Side-chain swaps in a minibinder against a Sphingomonas L,D-transpeptidase family protein

A site built mostly from loops presents a mixed chemical problem: exposed backbone, nonpolar patches and charged side chains lie close together, and a binder that displaces water from them must offer something in return. The target here, an L,D-transpeptidase family protein from Sphingomonas, presented such a site to a helical minibinder of 63 residues. All structures and effects on binding described here were computed predictions, and none was measured.

Target sequence: MRLKVALALLCSAALASCSTTEVPRVQQVAVAPTKKADLGYRWTNGFAEKAREGATSSFGLTHLKPGDFLWTPHIPAEGDTQVVVDLLTQTAFVYRGEQVVGMTTISSGKKGKETPLGFWKVERKQRTYRSRKYQNAPMPFAQIIDDHGIALHGGALPGYPASHGCVRLPIKFAEKLFSLTEVGTKVIVEG

Starting binder: MYEKLSDEEILDLMKKGEIKYDDDDEIPEFYMHLKYFKENGLEKYAAEYGKILRELLEKRDKQ

Predicted starting complex, target first:
């Protein structure tokens, strides 16, 4: 039983507890990238999937509750800022150069008021934006991306698409993103 | 009638379901944001959303 073979099996059990090699590999591969496959995108060029892979590289495997967000501890001074919005998973990602440096939950346009898909860019930036469509209510840290006043801005995140088309961000995320973007910053909306 | 209530009173009445609203009405939006801005200490935003919420409620009640 525990002669030479049992010692080898016990060392294999210690090496099986070194199944740390399997645990990191299997858990990381199996958990993060498969969510979007269940529902399918109405429109995607793969930018949201790639951004989520980059977020896994920057933050590890994460589970964000509505209102949660992450920034890397250091954001490179060089490189363009780009935003990728994933309507399917209600998340957004921020690039600096090729690195994902930010990840957040969002609340986008509700059914019948969907946030427009496609390739956009920041057209205007206003620390407080007001729209006649919204009773002139102030929207903090707004970044308008189209001709109709659809914006990224700070607002309430109830855990589902609830807006009239804008992408709501947690207020502290919106503020920091506002400091990183400029007019012309690319915004890709997939969903 | 709503102008006599504090933000906290309006939020409490809406939480309890004592102030009614439609699903398509802007009222749920302004209620949610008033609550959000107060919870996050954004009093200037809360004040503006509270004013608009009261105006929407009064307009609805007079229809």
């Amino acid at each position: 039983m525990r002669l030479k073979v049992a010692l080898a099996l016990l060392c294999s059990a210690a090496l099986a507890s070194c199944s740390t090699t399997e645990v990191p590999r299997v858990q990381q591969v199996a958990v993060a990238p498969t969510k979007k496959a269940d529902l399918g995108y109405r429109w995607t060029n793969g930018f949201a999937e790639k951004a989520r892979e980059g977020a896994t590289s920057s933050f590890g495997l994460t589970h964000l509750k509505p209102g949660d967000f992450l920034w890397t501890p250091h954001i490179p001074a060089e490189g363009d800022t780009q935003v990728v919005v994933d309507l399917l998973t209600q998340t957004a990602f921020v690039y600096r150069g090729e690195q994902v440096v930010g990840m957040t939950t969002i609340s986008s346009g509700k059914k019948g008021k969907e946030t427009p898909l496609g390739f956009w860019k920041v057209e205007r930036k206003q620390r407080t934006y007001r729209s006649r469509k919204y009773q002139n209510a102030p929207m903090p840290f707004a970044q308008i991306i189209d001709d109709h006043g659809i914006a990224l801005h700070g607002g309430a995140l109830p855990g589902y698409p609830a807006s009239h088309g804008c992408v709501r961000l947690p207020i502290k995320f919106a503020e920091k993103l506002f400091s990183l973007t400029e007019v012309g910053t690319k915004v890709i909306v997939e969903g | 009638m709503y102008e006599k209530l504090s933000d906290e009173e309006i939020l409490d009445l809406m939480k309890k379901g004592e102030i009614k609203y439609d699903d398509d009405d802007e009222i749920p939006e302004f209620y949610m944001h008033l609550k959000y801005f107060k919870e996050n200490g954004l009093e200037k935003y809360a004040a503006e959303y509270g004013k608009i919420l009261r105006e929407l409620l009064e307009k609805r009640d007079k229809q």

The binder faced the target with its second and third helices and the loop between them. Each variant was made from the baseline, meaning the best design up to that point, and was compared with it. Every swap was in the binder.

1. The first variant combined Met32 to Trp, Phe37 to Tyr and Glu48 to Tyr. In helix 2, Met32 had rested against target Ala156 and Pro158, and Phe37 against target Pro140. Glu48, in helix 3, had formed a salt bridge with target Arg130 and touched Pro138. The variant was predicted to bind far worse and was discarded. It could not be placed reliably on the target, so its contacts were unknown. Added bulk or the loss of the acid may have been responsible, but no single swap could be blamed.

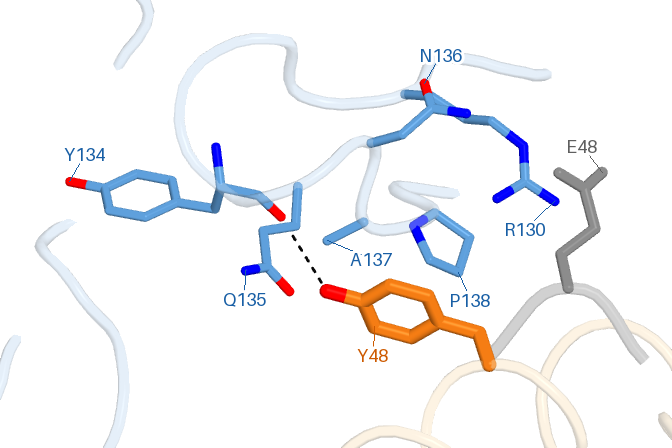
Glu48 to Tyr beside target Arg130, Ala137 and Pro138, with the old side chain in gray, the new one in orange and target residues in blue. Only one of the repeated predictions is pictured each time, with dashes for its possible hydrogen bonds; only those that persist from model to model count as bonds in the text.

2. His33 to Glu altered a helix 2 residue that lay against target Gly155, Ala156 and Arg168 and hydrogen-bonded to the Ala156 backbone. This variant was predicted to bind far better, and it became the baseline. Glutamate kept the backbone bond and the packing on Gly155 and Ala156 while adding a salbridge to Arg168. Nearby, binder Glu29 gained a hydrogen bond to target His164 and packed against Arg168, although binder Met32 lost touch with Ala156. Histidine is mostly uncharged at neutral pH, so the likely advantage was a negative charge within reach of the arginine.

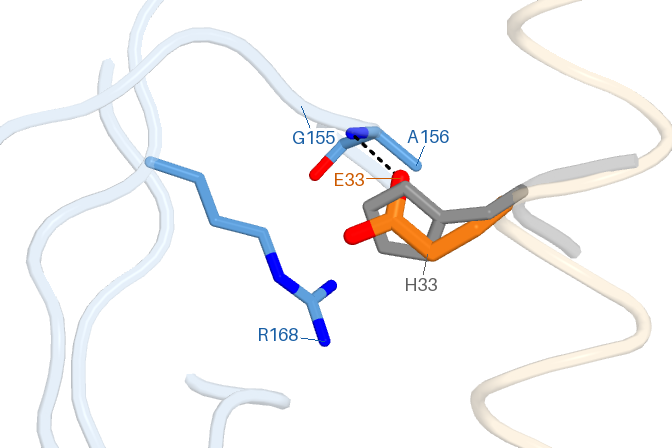
His33 to Glu, with target Gly155, Ala156 and Arg168.

3. Asp12 to Glu and Lys15 to Glu in helix 1 were joined by Lys20 to Pro in the following loop. None of the old residues had lasting contact with the target. Predicted binding was essentially unchanged, and the baseline stayed. The new residues also remained clear of the target, which probably explained why changes in charge and backbone flexibility mattered so little.

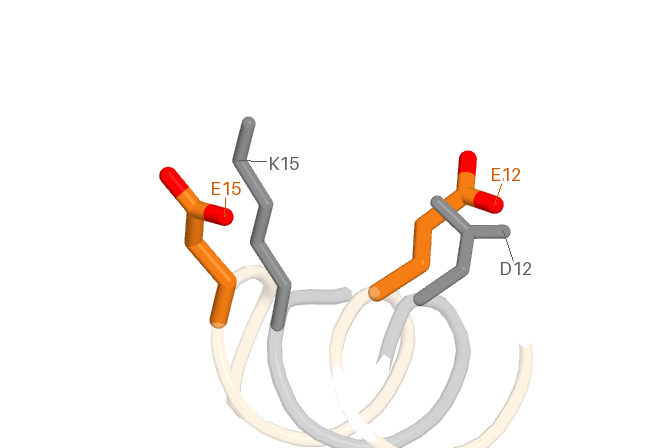
Asp12 to Glu and Lys15 to Glu, with no target residue near enough to be drawn.

4. Glu29 to Asp shortened a helix 2 acid that hydrogen-bonded to target His164, formed a salt bridge with target Arg168 and packed against both. The variant was predicted to bind about as well as the baseline and was not adopted. Aspartate held on to His164 but paired with target Lys110 in place of Arg168. One positive partner apparently substituted for the other.

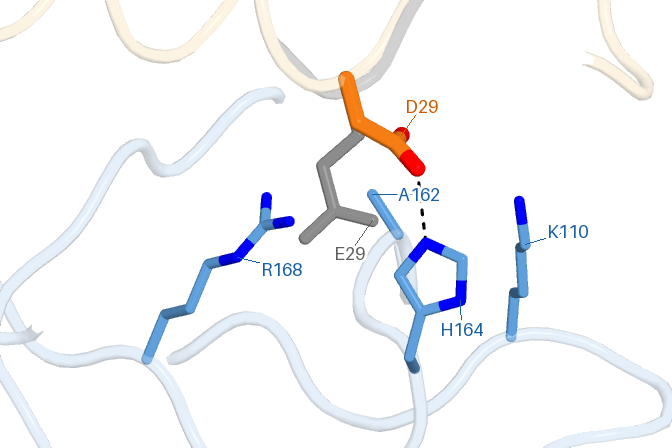
Glu29 to Asp among target Lys110, Ala162, His164 and Arg168.

5. Glu29 to Ala replaced the same acid, the partner of target His164 and Arg168, with a methyl side chain. The result was predicted to bind worse, so Glu29 remained. Alanine only grazed His164 and could supply neither the hydrogen bond nor a salt bridge. Taken with variant 4, this suggested that having a carboxylate here mattered more than its exact reach.

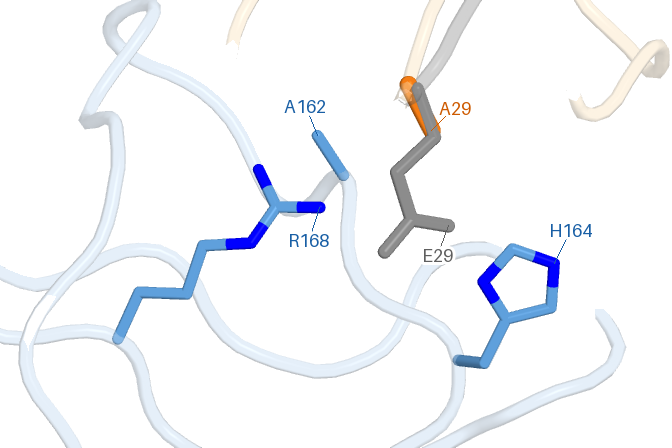
Glu29 to Ala near target Ala162, His164 and Arg168.

6. Glu26 to Leu, Met32 to Ile and Glu48 to Lys were made together. Glu26, in helix 2, had hydrogen-bonded to target Gln135, Met32 had touched target Pro158, and Glu48 had paired with target Arg130 while resting on Pro138. Predicted to bind worse, the combination was dropped. Leu26 lay against target Gln135 and His164 without a hydrogen bond, and Ile32 still met Pro158. Lys48 kept the Pro138 contact but brought a positive charge close to Arg130. Repulsion and lost polar bonds were both plausible causes.

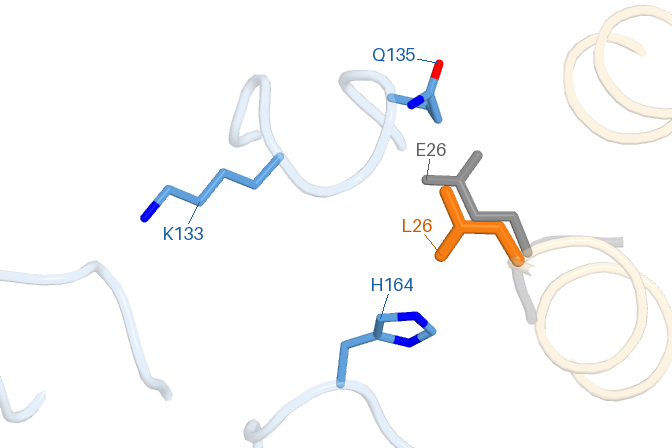
Glu26 to Leu, with target Lys133, Gln135 and His164.

7. The next variant carried Glu33 to Gln, Tyr45 to Phe and Glu48 to Lys. The acids had formed salt bridges with target Arg168 and Arg130, respectively, while Tyr45 in helix 3 had hydrogen-bonded to target Thr128 and covered Pro138 and Pro140. It was predicted to bind far worse, and none of the swaps was kept. Gln33 retained the bond to the target Ala156 backbone but had no salt bridge, Phe45 retained the prolines but lost Thr128, and Lys48 again faced Arg130. Binder Glu29 also lost its bond to target His164 and its packing on Arg168, while Met32 regained Ala156. The polar losses probably added up, though their shares could not be separated.

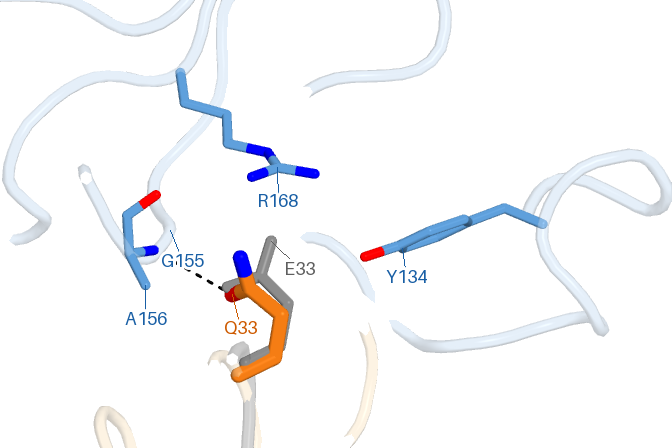
Glu33 to Gln beside target Tyr134, Gly155, Ala156 and Arg168.

8. Tyr45 to Gln exchanged the aromatic residue that spanned target Thr128, Pro138 and Pro140 for a flexible amide. With this swap alone, the design was predicted to bind far worse, and Tyr45 was retained. Glutamine touched only Pro138. Tyrosine likely suited the position because its flat ring could lie against the prolines while holding a hydroxyl within reach of Thr128.

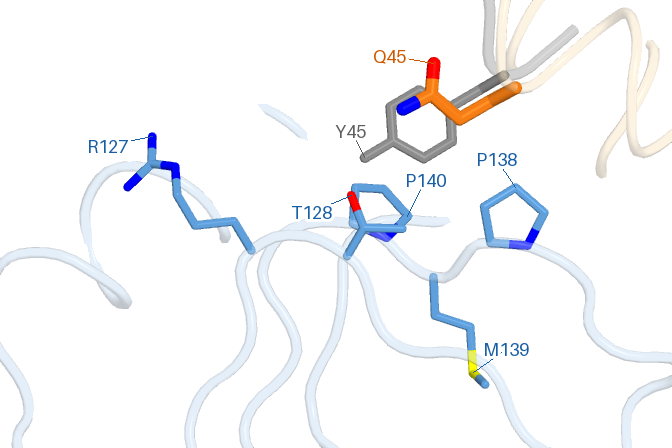
Tyr45 to Gln, with target Arg127, Thr128, Pro138 and Pro140.

9. Tyr36 to Phe changed a helix 2 residue that packed against target Gly155, Ala156 and Ile171 and hydrogen-bonded to the Ile171 backbone. The variant was predicted to bind far worse and was set aside. Phenylalanine stayed against Gly155 and Ala156 but lost Ile171 altogether. One interpretation was that a ring this large fitted well here only when a hydroxyl anchored it to the target backbone.

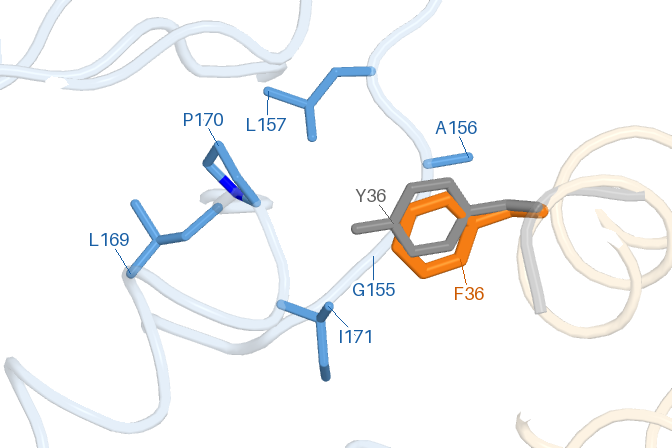
Tyr36 to Phe near target Gly155, Ala156 and Ile171.

10. Glu33 to Asp, Leu42 to Met and Glu48 to Arg came together. Glu33 had engaged target Gly155, Ala156 and Arg168, Leu42 in the connecting loop had touched target Ile171, and Glu48 had paired with target Arg130. The baseline stood, because this variant was predicted to bind worse. Asp33 made only marginal contact with target Tyr134, Ala156 and Arg168, and binder Glu29 switched from Arg168 to target Lys110. Met42 preserved the Ile171 contact, whereas Arg48 sat near the like charge of Arg130. Aspartate seemed too short for position 33, but the charge reversal could also have explained the result.

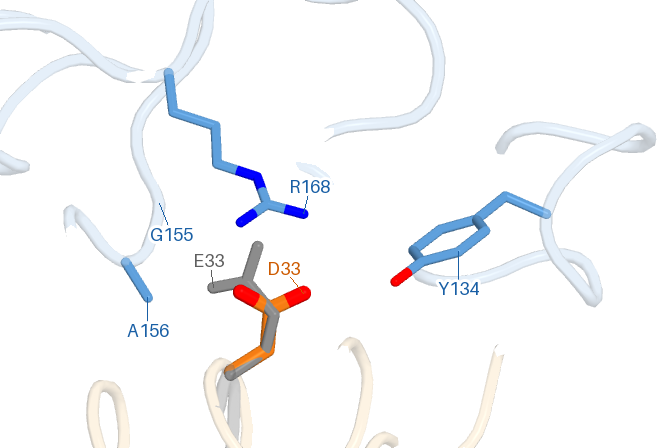
Glu33 to Asp, with target Tyr134, Gly155, Ala156 and Arg168.

11. Asp25 to Asn, Phe30 to Leu and Tyr36 to Phe all fell in helix 2. Asp25 had just brushed target Lys110, Phe30 had lain across target Tyr134, Gln135 and Ala137, and Tyr36 had reached from target Gly155 and Ala156 to Ile171. This set was predicted to bind far worse and was not carried forward. No dependable arrangement of the complex emerged. Tyr36 to Phe had been costly alone and may have sufficed, leaving the effects of the other swaps unknown.

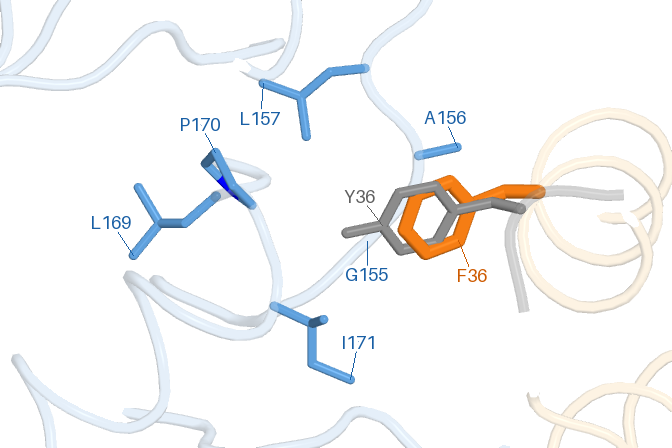
Tyr36 to Phe beside the target segments Gly155 to Leu157 and Leu169 to Ile171.

12. Asp25 to Ala was combined with Asn40 to Trp and Glu48 to Tyr. Asp25 and Asn40, both in helix 2, had made glancing contact with target Lys110 and Ile171, respectively, and Glu48 had met target Arg130 and Pro138. The variant was predicted to bind far worse, leaving the baseline in place. Its position on the target was too uncertain for contacts to offer an explanation. It shared Glu48 to Tyr with variant 1, which cast suspicion on that swap without isolating it.

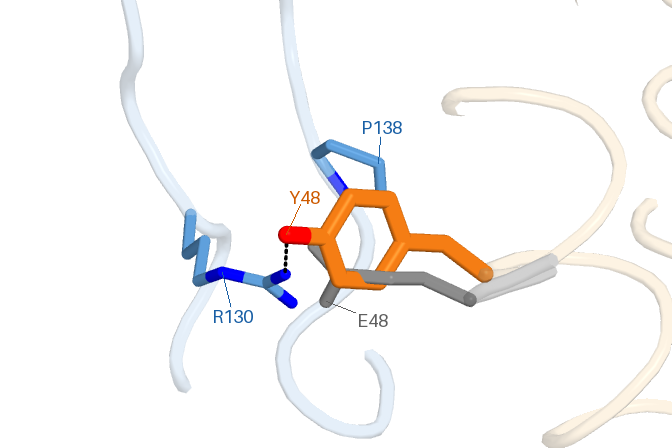
Glu48 to Tyr, with target Arg130 and Pro138.

13. Pro28 to Leu, Glu29 to Asp and Tyr36 to Thr were made in helix 2. Pro28 had no persistent target contact, Glu29 had engaged target His164 and Arg168, and Tyr36 had touched target Gly155, Ala156 and Ile171. The variant was predicted to bind better, and all three swaps entered the baseline. Leu28 grazed target Tyr160, Asp29 hydrogen-bonded to target Tyr134 and paired with Arg168, and Thr36 rested on Ala156. Elsewhere in the binder, Glu26 moved its hydrogen bond from target Gln135 to His164, Glu33 gained one to Tyr134, and Phe37 reached Ile171. Unlike phenylalanine, the small threonine may have let the helix settle differently, and removing a proline may have steadied the helix. The gain could be assigned only to the combination, especially as Asp29 alone had been neutral.

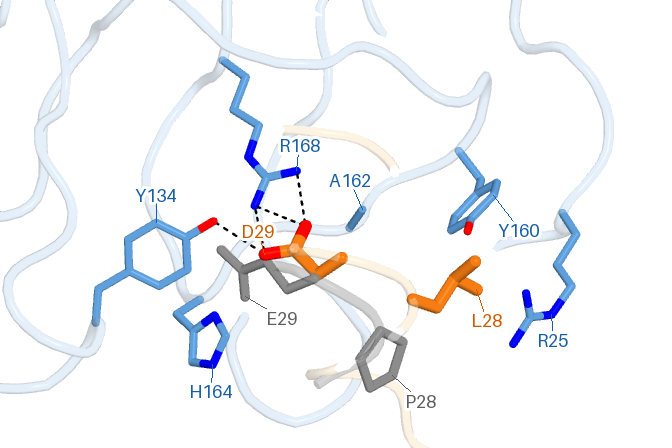
Glu29 to Asp and Pro28 to Leu among target Tyr134, Tyr160, His164 and Arg168.

14. Asp25 to Glu lengthened an acid that, in the new baseline, formed a salt bridge with target Lys110. Predicted binding hardly moved, and Asp25 was kept. Glutamate made the same salt bridge, while binder Glu26 returned from target His164 to Gln135. The flexible lysine could presumably accommodate either length of acid.

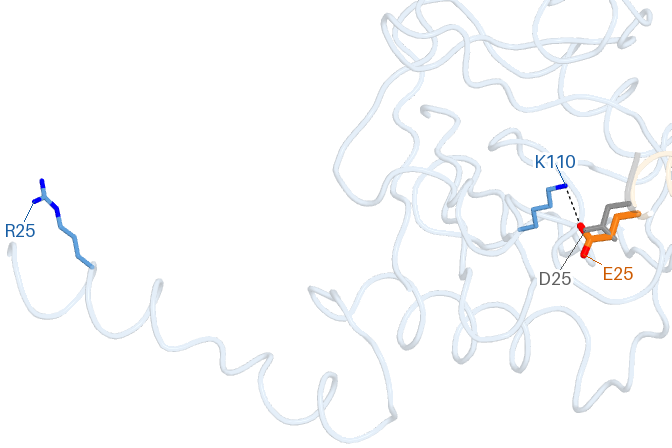
Binder Asp25 to Glu, with the target's Arg25 and Lys110.

15. Glu26 to Asp accompanied Asn40 to Lys and Leu42 to Val. Glu26 had hydrogen-bonded to target His164, and Asn40 and Leu42 had both packed against target Ile171. Together the swaps gave a design predicted to bind far worse, which was rejected. Asp26 and Val42 kept their partners, but Lys40 had no stable contact. Binder Glu33 lost its bond to target Tyr134, and binder Tyr45 lost its bond to the target Arg127 backbone and its packing on Thr128. Tyr45 now touched Ile171, and binder Phe37 touched target Gly155. These scattered changes suggested an unfavorable shift across the interface, with no single swap identifiable as the cause.

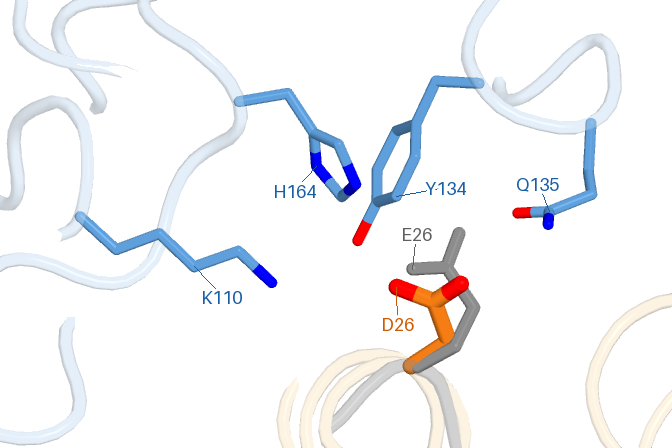
Glu26 to Asp near target Lys110, Tyr134, Gln135 and His164.

16. Tyr49 to Met replaced a helix 3 residue that lay against target Tyr134, Ala137 and Pro138 and hydrogen-bonded to the Pro138 backbone. The methionine variant was predicted to bind far worse, so tyrosine stayed. At this position only the packing on Pro138 survived. Binder Glu33 also lost its bond to Tyr134 and its contact with target Gly155, and binder Tyr45 lost its bond to the target Arg127 backbone. The ring and hydroxyl of Tyr49 thus appeared to help hold other contacts in register.

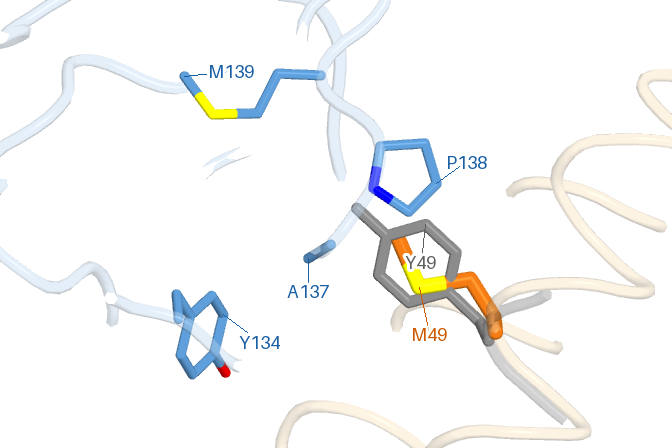
Tyr49 to Met, with target Tyr134, Ala137, Pro138 and Met139.

17. Asn40 to Asp, Leu42 to Met and Tyr49 to Phe were introduced together. Asn40 and Leu42 had touched target Ile171, while Tyr49 had engaged target Tyr134, Ala137 and Pro138. This variant was predicted to bind worse and was not retained. Asp40 and Met42 still met Ile171, but Phe49 touched only Pro138 and lacked the backbone bond. Binder Glu26 lost its bond to target His164, and binder Glu33 lost target Tyr134 and Gly155, the latter now touched by binder Phe37. The resemblance to variant 16 pointed to the missing hydroxyl, although the other swaps may have contributed.

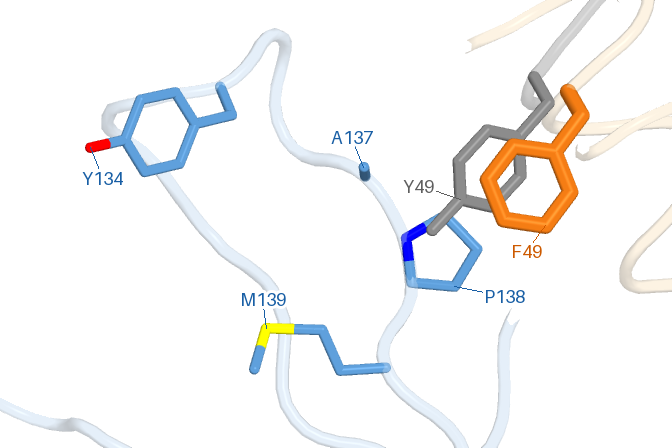
Tyr49 to Phe beside target Tyr134, Ala137, Pro138 and Met139.

The best design overall was variant 13, which carried Pro28 to Leu, Glu29 to Asp, His33 to Glu and Tyr36 to Thr. Its interface was modelled with confidence, and it was predicted to bind far better than the starting binder.

Final binder: MYEKLSDEEILDLMKKGEIKYDDDDEILDFYMELKTFKENGLEKYAAEYGKILRELLEKRDKQ

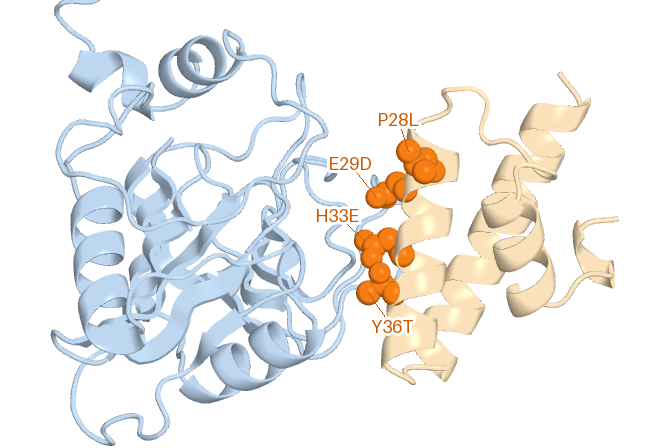
The final complex, with the target in pale blue, the binder in pale orange and the side chains that differ from the start as orange spheres.

Against this target, the predictions favored acids facing the basic side chains. The clearest case was binder Glu33, long enough to reach both target Arg168 and the Ala156 backbone. Either acid served at binder positions 25 and 29, while Glu26 supplied a hydrogen bond and Glu48 paired with target Arg130. The predictions also favored tyrosines at binder positions 45 and 49, where rings covered the loop around target Pro138 and hydroxyls could form hydrogen bonds. Binder Phe30, Met32, Phe37, Leu42 and Ile52 provided nonpolar packing, though none was tested alone. Position 36 accepted tyrosine or, alongside Leu28 and Asp29, threonine. The swaps to avoid, by these predictions, were alanine at 29, phenylalanine at 36, glutamine at 45 and methionine at 49. Combined swaps argued less directly against shortening or neutralizing Glu33, removing the hydroxyl of Tyr45 or Tyr49, or placing a positive or aromatic side chain opposite target Arg130.